# Side-chain substitutions in a minibinder against a YkgJ family cysteine cluster protein

A loop tyrosine, contacted by both a strand and the helix of a 63-residue minibinder, marked the modelled site on the target, a YkgJ family cysteine cluster protein from Methanomicrobiales. All structures and binding changes were computed, and none was confirmed experimentally.

Target sequence: MESEFSCTLCGRCCNGFGRYIRIDQQTGNTYRCTLTLTKETFRAIPDPGRSDLLKDRSYFRDHPHACPFLRKEDEERIICTIHGSRPRFCRDYVCCTGRIGRDSVICGEMKGRRDIRTDDPDLLRRWSELVALYGGSDDAVWKQQVQEALQKDGYEVVYYA

Starting binder: MKIRRFTYRGVPVKVEITKKYISVYLIEGKHEGLVMMMKKDSRYSDDLIIKFLADSLIELAQQ

Folding the sequences together gives this model.
């Protein structure tokens, strides 16, 4: 059974979604939008406490094609301000954050914040231990601890973001 | 399962198409890293999903 995806808040995949998501109209705190790839319309409502982030458009200076609802919340977190009301197209999407190899053969794929896809039982066990030890840490500490531990065990760890 | 390999806007990519998912891999020499996948939906053609995933991968490669 696949683990449920959880977003890493890195923004890296959503940085291109602005090519496909157009805001047509705003009425109060509700945005009527078109997914231009499919011509489907949807309603977006900013998540609680995140409407004010939409007023700051400085993010698009460096990411001109980003989804119009993507914002930098802090130095480590790039968020979807409409996560709770995002369209089904965005719910069907899964970001992989890196790969794990041994002897130059890929044996695991890191998904989301704390998830892994692997058929290697030693890696799965070790991953579970690392989630228990570091899963509550911020993402920078998590990535560092995972890389250090797995490389000490003889794995090769590559993060994509 | 179908596999397509191509160069998209200068970036070599591999796409894997299964019954439920379309997955895009970044090709780095001999290694193929799964980067993104999307659940198939009868409202969307495979080519539409592939274009979306490939465009998203290009954003990653340009950082």
């Amino acid at each position: 059974m696949e683990s449920e995806f959880s977003c890493t808040l890195c923004g890296r995949c959503c940085n291109g979604f602005g090519r496909y998501i157009r805001i047509d109209q705003q009425t109060g705190n509700t945005y009527r939008c078109t997914l231009t790839l499919t011509k489907e319309t949807f309603r977006a409502i900013p998540d609680p406490g995140r409407s004010d982030l939409l007023k700051d458009r400085s993010y698009f200076r460096d990411h001109p094609h980003a989804c119009p609802f993507l914002r930098k919340e802090d130095e480590e977190r790039i968020i979807c301000t409409i996560h709770g009301s995002r369209p089904r197209f965005c719910r069907d999407y899964v970001c992989c954050t890196g790969r794990i190899g041994r002897d130059s053969v890929i044996c695991g794929e890191m998904k989301g914040r704390r998830d892994i896809r692997t058929d290697d039982p030693d890696l799965l066990r070790r991953w579970s231990e690392l989630v228990a030890l570091y899963g509550g840490s911020d993402d920078a500490v998590w990535k560092q601890q995972v890389q250090e531990a797995l490389q000490k065990d003889g794995y090769e760890v590559v993060y994509y973001a | 399962m179908k596999i397509r390999r191509f160069t998209y806007r200068g970036v070599p990519v591999k796409v894997e198409i299964t019954k439920k998912y379309i997955s895009v891999y970044l090709i780095e020499g001999k290694h193929e890293g799964l980067v993104m996948m999307m659940k198939k939906d009868s409202r969307y053609s495979d080519d539409l999903i592939i274009k979306f995933l490939a465009d998203s991968l290009i954003e990653l490669a340009q950082q």

Binder strand 4 paired with the target backbone at V94 and C96, just beyond this tyrosine, Y93. The binder helix lay across target F17, Y20, L37 and F89. Each step modified the best design so far.

## 1. L34K, M37W and E59Y

On binder strand 4, L34 touched target C96 and E109, and M37 paired with V94; helix residue E59 formed a salt bridge with target R19. Predicted recognition of the target was intact but no better, and the starting design was retained. K34 met target Y160, W37 added K111 and R117, and Y59 lay against G16, R19 and H65. The added packing may have offset the lost contacts.

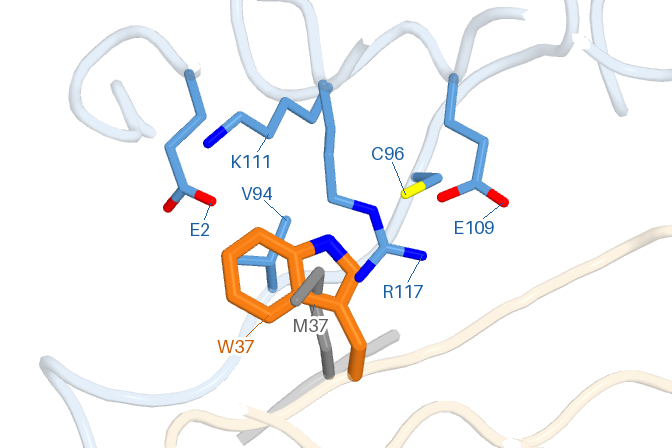
M37W near target V94, K111 and R117, with the old side chain gray, the new one orange and target residues blue. The close-ups each come from a single predicted structure, whose polar contacts are dashed; the text goes by what most predictions agree on, which may be fewer bonds.

## 2. Y21F, E28R and E59D

On binder strand 3, Y21 hydrogen-bonded to target E2 and E28 formed a salt bridge with R99, while E59 bridged to R19. The computed binding change was negligible, and the variant was set aside. F21 touched target A161, R28 found no stable partner, and D59 kept its bridge, suggesting that the two polar links from strand 3 contributed little.

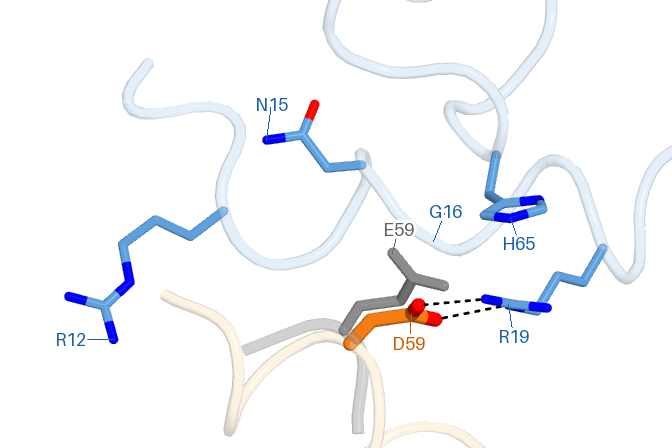
E59D beside target G16 and R19.

## 3. V35L, D41F and L53F

Binder V35, on strand 4, paired with target C96 and touched Y160; loop residue D41 bridged to R88, and helix residue L53 touched Y93. The variant's predicted engagement with the target faded, and it was dropped. It could not be placed reliably on the target, so contacts did not explain the decline.

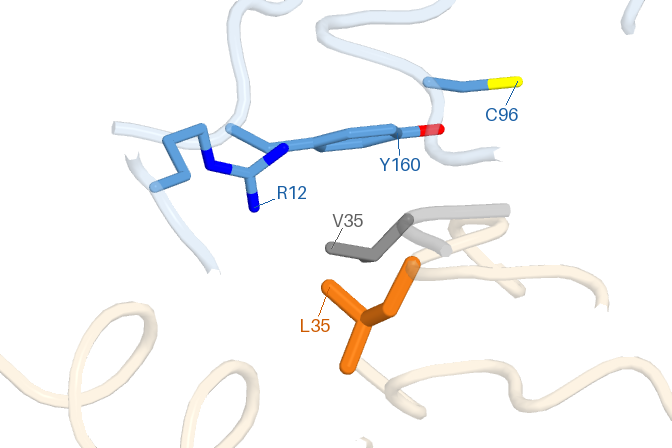
V35L near target R12, C96 and Y160.

## 4. M36L and M38P

On binder strand 4, M36 rested on target Y93, and M38 on F89 and D92. Placed in the best design so far, the substitutions left predicted binding where it was and were not kept. Binder L34 and L36 took over the backbone bonds to target C96 and V94, while P38 touched D92 and binder K39 lost it. The strand apparently accommodated proline, which lacks an amide hydrogen, by slipping one position.

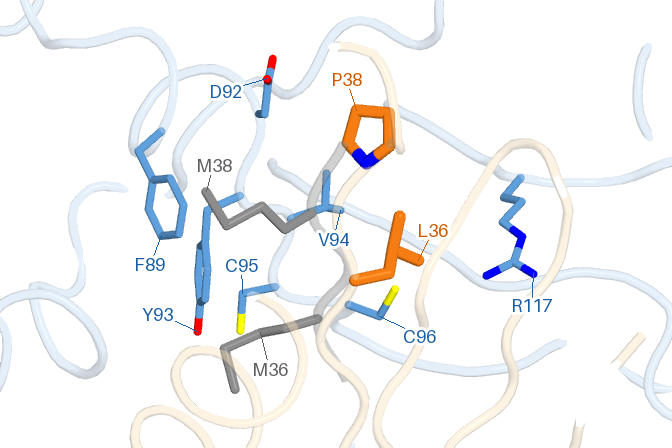
M36L and M38P along target D92, Y93, V94 and C96.

## 5. G33M, M36L and D41Q

Binder G33, on strand 4, grazed target R99 and Y160; M36 touched Y93, and D41 bridged to R88. With these substitutions, the binder was predicted to hold the target more loosely, and they were discarded. No dependable complex emerged to explain this. M36L had been tolerated in step 4, whereas D41 was also replaced in step 3, making its loss a plausible but unproven cause.

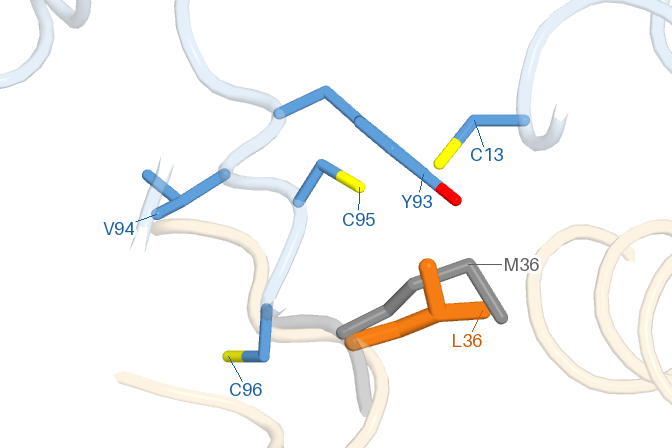
M36L near target C13, Y93 and V94.

## 6. R9Q, L34H and E59R

Binder loop residue R9 sat near the like-charged target R19, the partner of binder E59, and L34 touched target C96 and E109. Modelled recognition was essentially unchanged, so the starting design stood. Q9 had no lasting contact, H34 hydrogen-bonded to target R12, and R59 lay against R19. One charge repulsion may simply have replaced another.

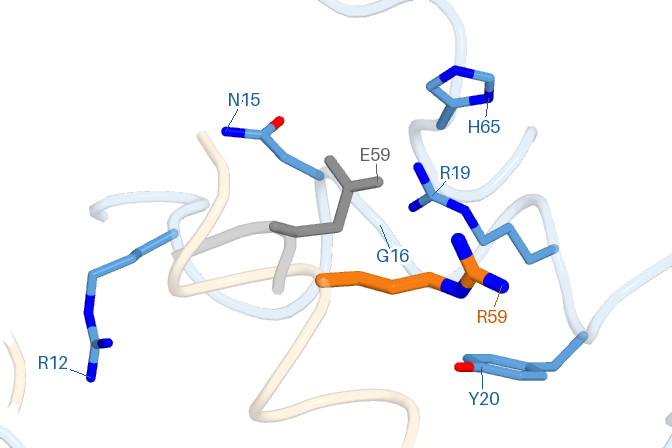
E59R beside target R19, Y20 and H65.

## 7. M38F and R43D

Binder M38 touched target F89 and D92, and loop residue R43 bridged to target E40 near the like-charged R88. No appreciable binding change was predicted, and neither substitution was kept. F38 retained the same partners, while D43 made no stable contact. Relief of repulsion may have balanced the lost bridge.

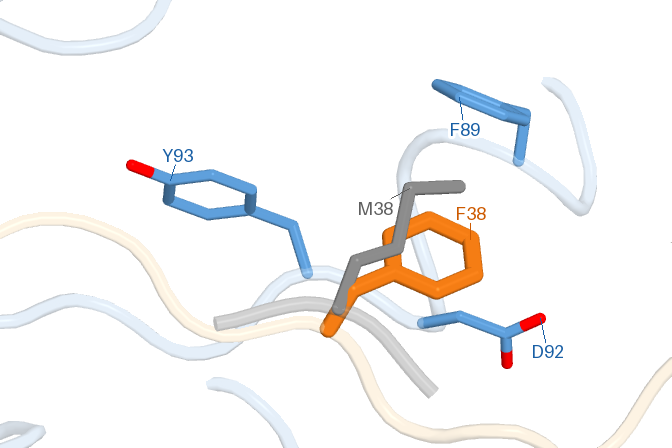
M38F beside target F89, D92 and Y93.

## 8. H31S, E32W and D55W

On binder strand 4, H31 touched target S104 and E32 grazed I106; helix residue D55 hydrogen-bonded to target Y20. Predicted engagement weakened, and the variant was dropped. Its position on the target was uncertain, so lost contacts could not be distinguished from tryptophan bulk as the cause.

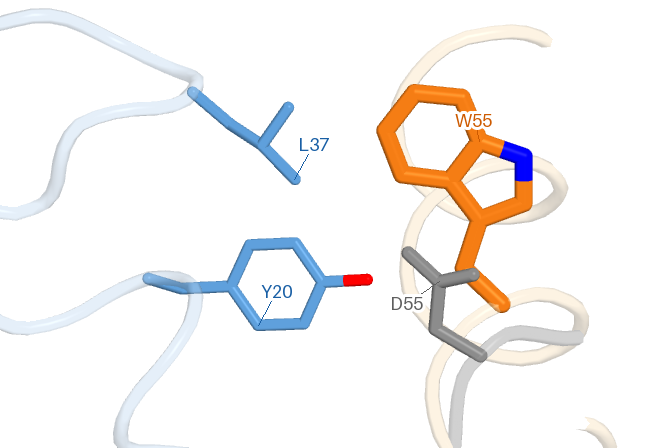
D55W near target Y20 and L37.

## 9. G33F and S56M

Binder G33 only brushed target R99 and Y160, as helix residue S56 did F17 and Y93. Introduced into the best design so far, the pair shifted predicted binding favorably and was carried forward. F33 rested on target R99 and I106, and M56 on C13, G16 and F17. The larger nonpolar side chains probably filled unused space, although their separate contributions were unresolved.

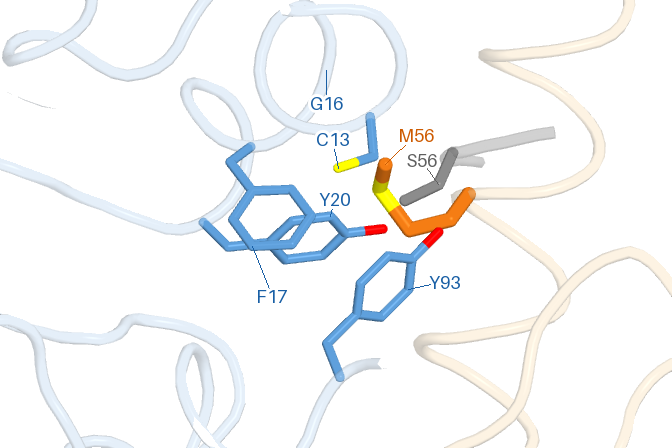
S56M beside target C13, G16 and F17.

## 10. F52D and L60F

In the binder helix, F52 sat among target F17, Y20, L37, F89 and Y93, and L60 touched R12. With both replaced, the binder was expected to bind far more loosely, and the step 9 design was retained. No reliable complex was obtained, but placing a carboxylate in a largely aromatic pocket was a likely cause.

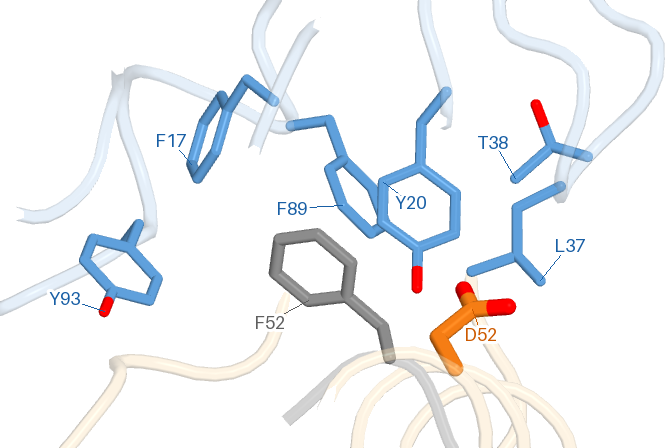
F52D among target F17, Y20, L37, F89 and Y93, with the variant laid onto the earlier design's pose.

## 11. V35A and E59F

Binder V35 paired with target C96, while E59 touched G16 and bridged to R19. Predicted recognition was far better, and this variant became the best design so far. A35 kept the backbone bond, and F59 spread over target N15, G16, R19 and H65. Aromatic packing may have suited this surface, but tyrosine had made similar contacts without a net gain in step 1, so A35 or the surrounding substitutions may also have mattered.

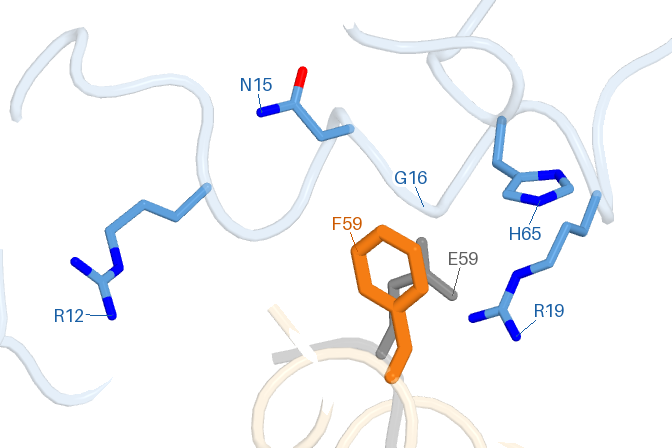
E59F beside target N15, G16, R19 and H65.

## 12. M36W and K39H

Binder M36 touched target Y93, and loop residue K39 paired with the backbone of D92. The computed change was a decrease in binding, and the pair was rejected. H39 kept the backbone bond and W36 reached target R12, C13, Y93 and C95, but binder M38 lost Y93 and L60 lost C13. The indole may have gained contacts by crowding its neighbors.

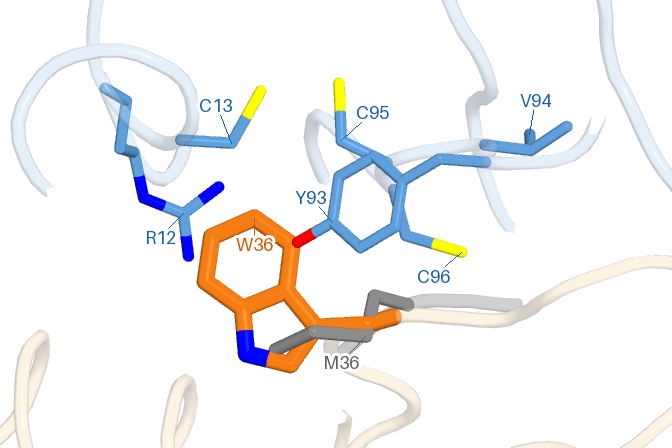
M36W among target R12, C13, Y93 and C95.

## 13. S23T, M38K and L60E

Binder S23, on strand 3, grazed target R117; M38 touched F89, D92 and Y93, and L60 touched R12 and C13. Predicted engagement strengthened, and all three substitutions were carried forward. T23 had no stable contact, but K38 formed a salt bridge with target E4, and E60 with K111 and R117.

The binder also shifted, so that its L34, M36 and K38 paired with the backbones of target K111, V94 and D92, respectively, and its H31 hydrogen-bonded to D115. The new charge pairs plausibly stabilized this arrangement, though no substitution was tested alone.

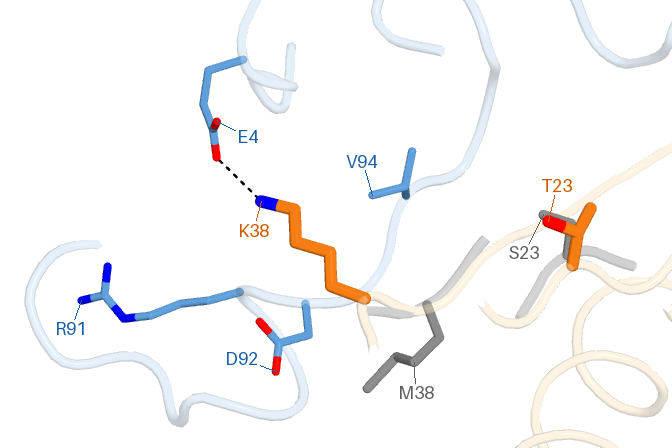
M38K and S23T with target E4, D92 and V94, the old binder being laid onto the new pose.

## 14. M36V and F59A

Binder M36 now paired with target V94 and touched A161, while F59 covered N15, G16, R19 and H65. In the best design so far, these substitutions shifted predicted binding unfavorably and were not kept. V36 preserved the backbone bond but lost A161, and A59 scarcely reached G16 and R19. Reduced packing at either position could account for the decline.

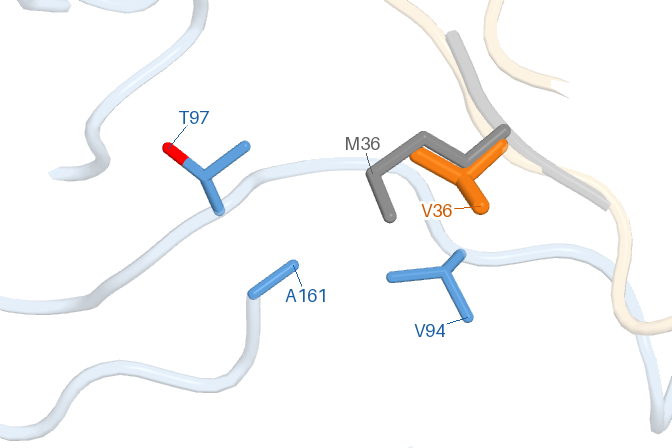
M36V near target V94, T97 and A161.

## 15. L34Y, M56V and F59Y

Binder L34 lay against target C96, T97, K111 and G112 and hydrogen-bonded to K111; M56 touched C13, G16 and F17, and F59 covered the patch around R19. Once substituted, the binder was predicted to bind far more loosely, and the variant was discarded. Y34 lost target K111, V56 exchanged C13 and G16 for Y20 and Y93, and Y59 lost N15. Both strand and helix may therefore have fitted less well.

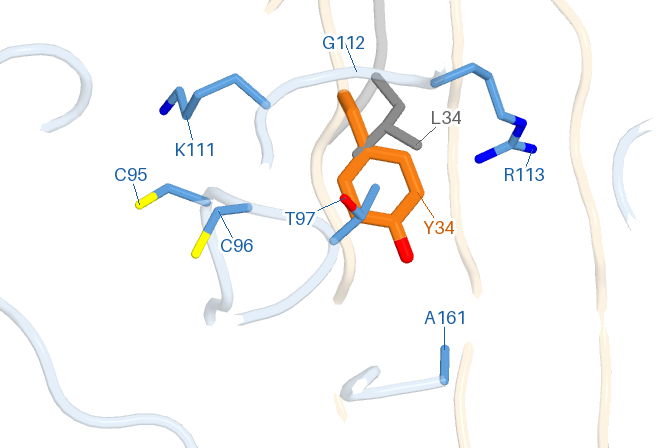
L34Y among target C96, T97, K111 and G112.

## 16. F52D and L53R

Binder F52 occupied the target's aromatic pocket, and neighboring L53 touched target Y93. Predicted recognition was far poorer, and the step 13 design stood. The model yielded no trustworthy placement. The parallel with step 10 implicated F52D, although it was accompanied by another substitution each time.

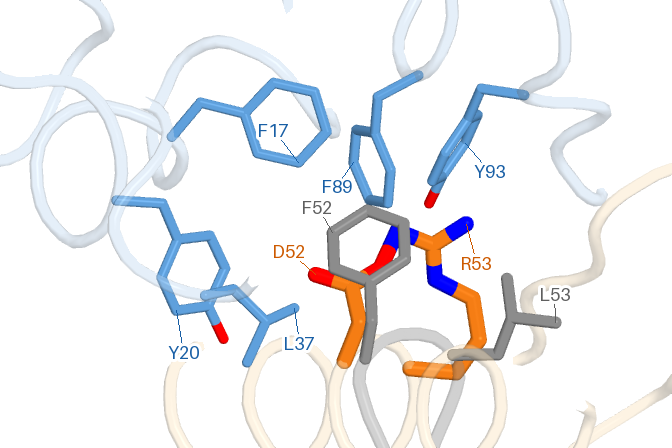
F52D and L53R near target F17, Y20, F89 and Y93.

## 17. L34Y and E60D

Binder L34 nestled among target C96, T97, K111 and G112, and E60 bridged to K111 and R117. The computed change was a large decrease in binding, and the pair was rejected. Y34 kept a backbone bond to K111 but no longer packed against it or G112, while the shorter D60 bridged to target R12 instead. As in step 15, tyrosine may have fitted poorly, though the exchanged salt bridges could also have contributed.

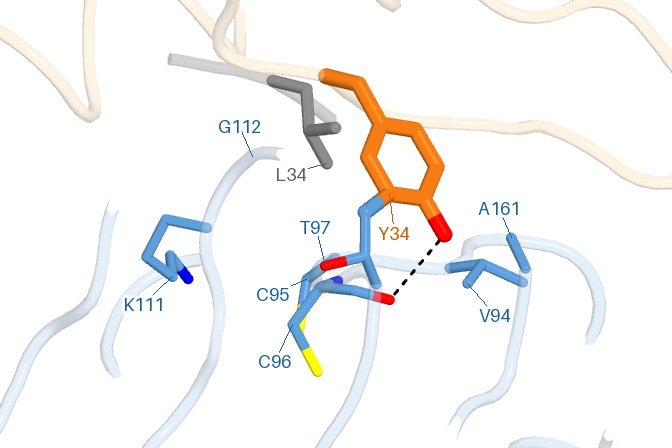
L34Y near target C96, T97, K111 and G112.

## The final design and the target's preferences

The best design overall came from step 13 and carried S23T, G33F, V35A, M38K, S56M, E59F and L60E. Its predicted binding was far better than that of the starting binder, and its interface was modelled with confidence.

Final binder: MKIRRFTYRGVPVKVEITKKYITVYLIEGKHEFLAMMKKKDSRYSDDLIIKFLADMLIFEAQQ

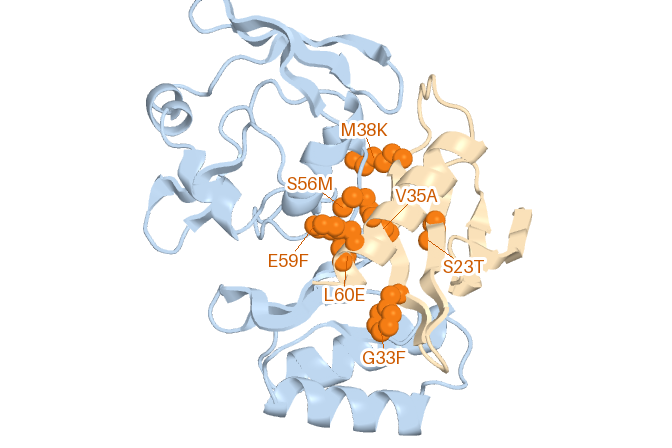
The final complex, with the target pale blue, the binder pale orange and side chains that differ from the start as orange spheres.

The predictions favored a binder helix with a nonpolar face: phenylalanine at 52 in the pocket of target F17, Y20, L37, F89 and Y93, methionine at 56 against C13, G16 and F17, and phenylalanine at 59 over R19 and H65. They also favored a strand paired with the target backbone, carrying phenylalanine at 33, leucine at 34, a small residue at 35 and flexible methionine at 36. Complementary charges completed the interface, with binder K38 facing target E4 and binder E60 reaching K111 and R117.

Because substitutions were always combined, these individual preferences remained inferences. The predictions argued most strongly against variants with aspartate at binder position 52 or, in the final arrangement, tyrosine at 34. They also disfavored variants with tryptophan or valine at 36, without aspartate at 41, or with shortened side chains at 56, 59 or 60.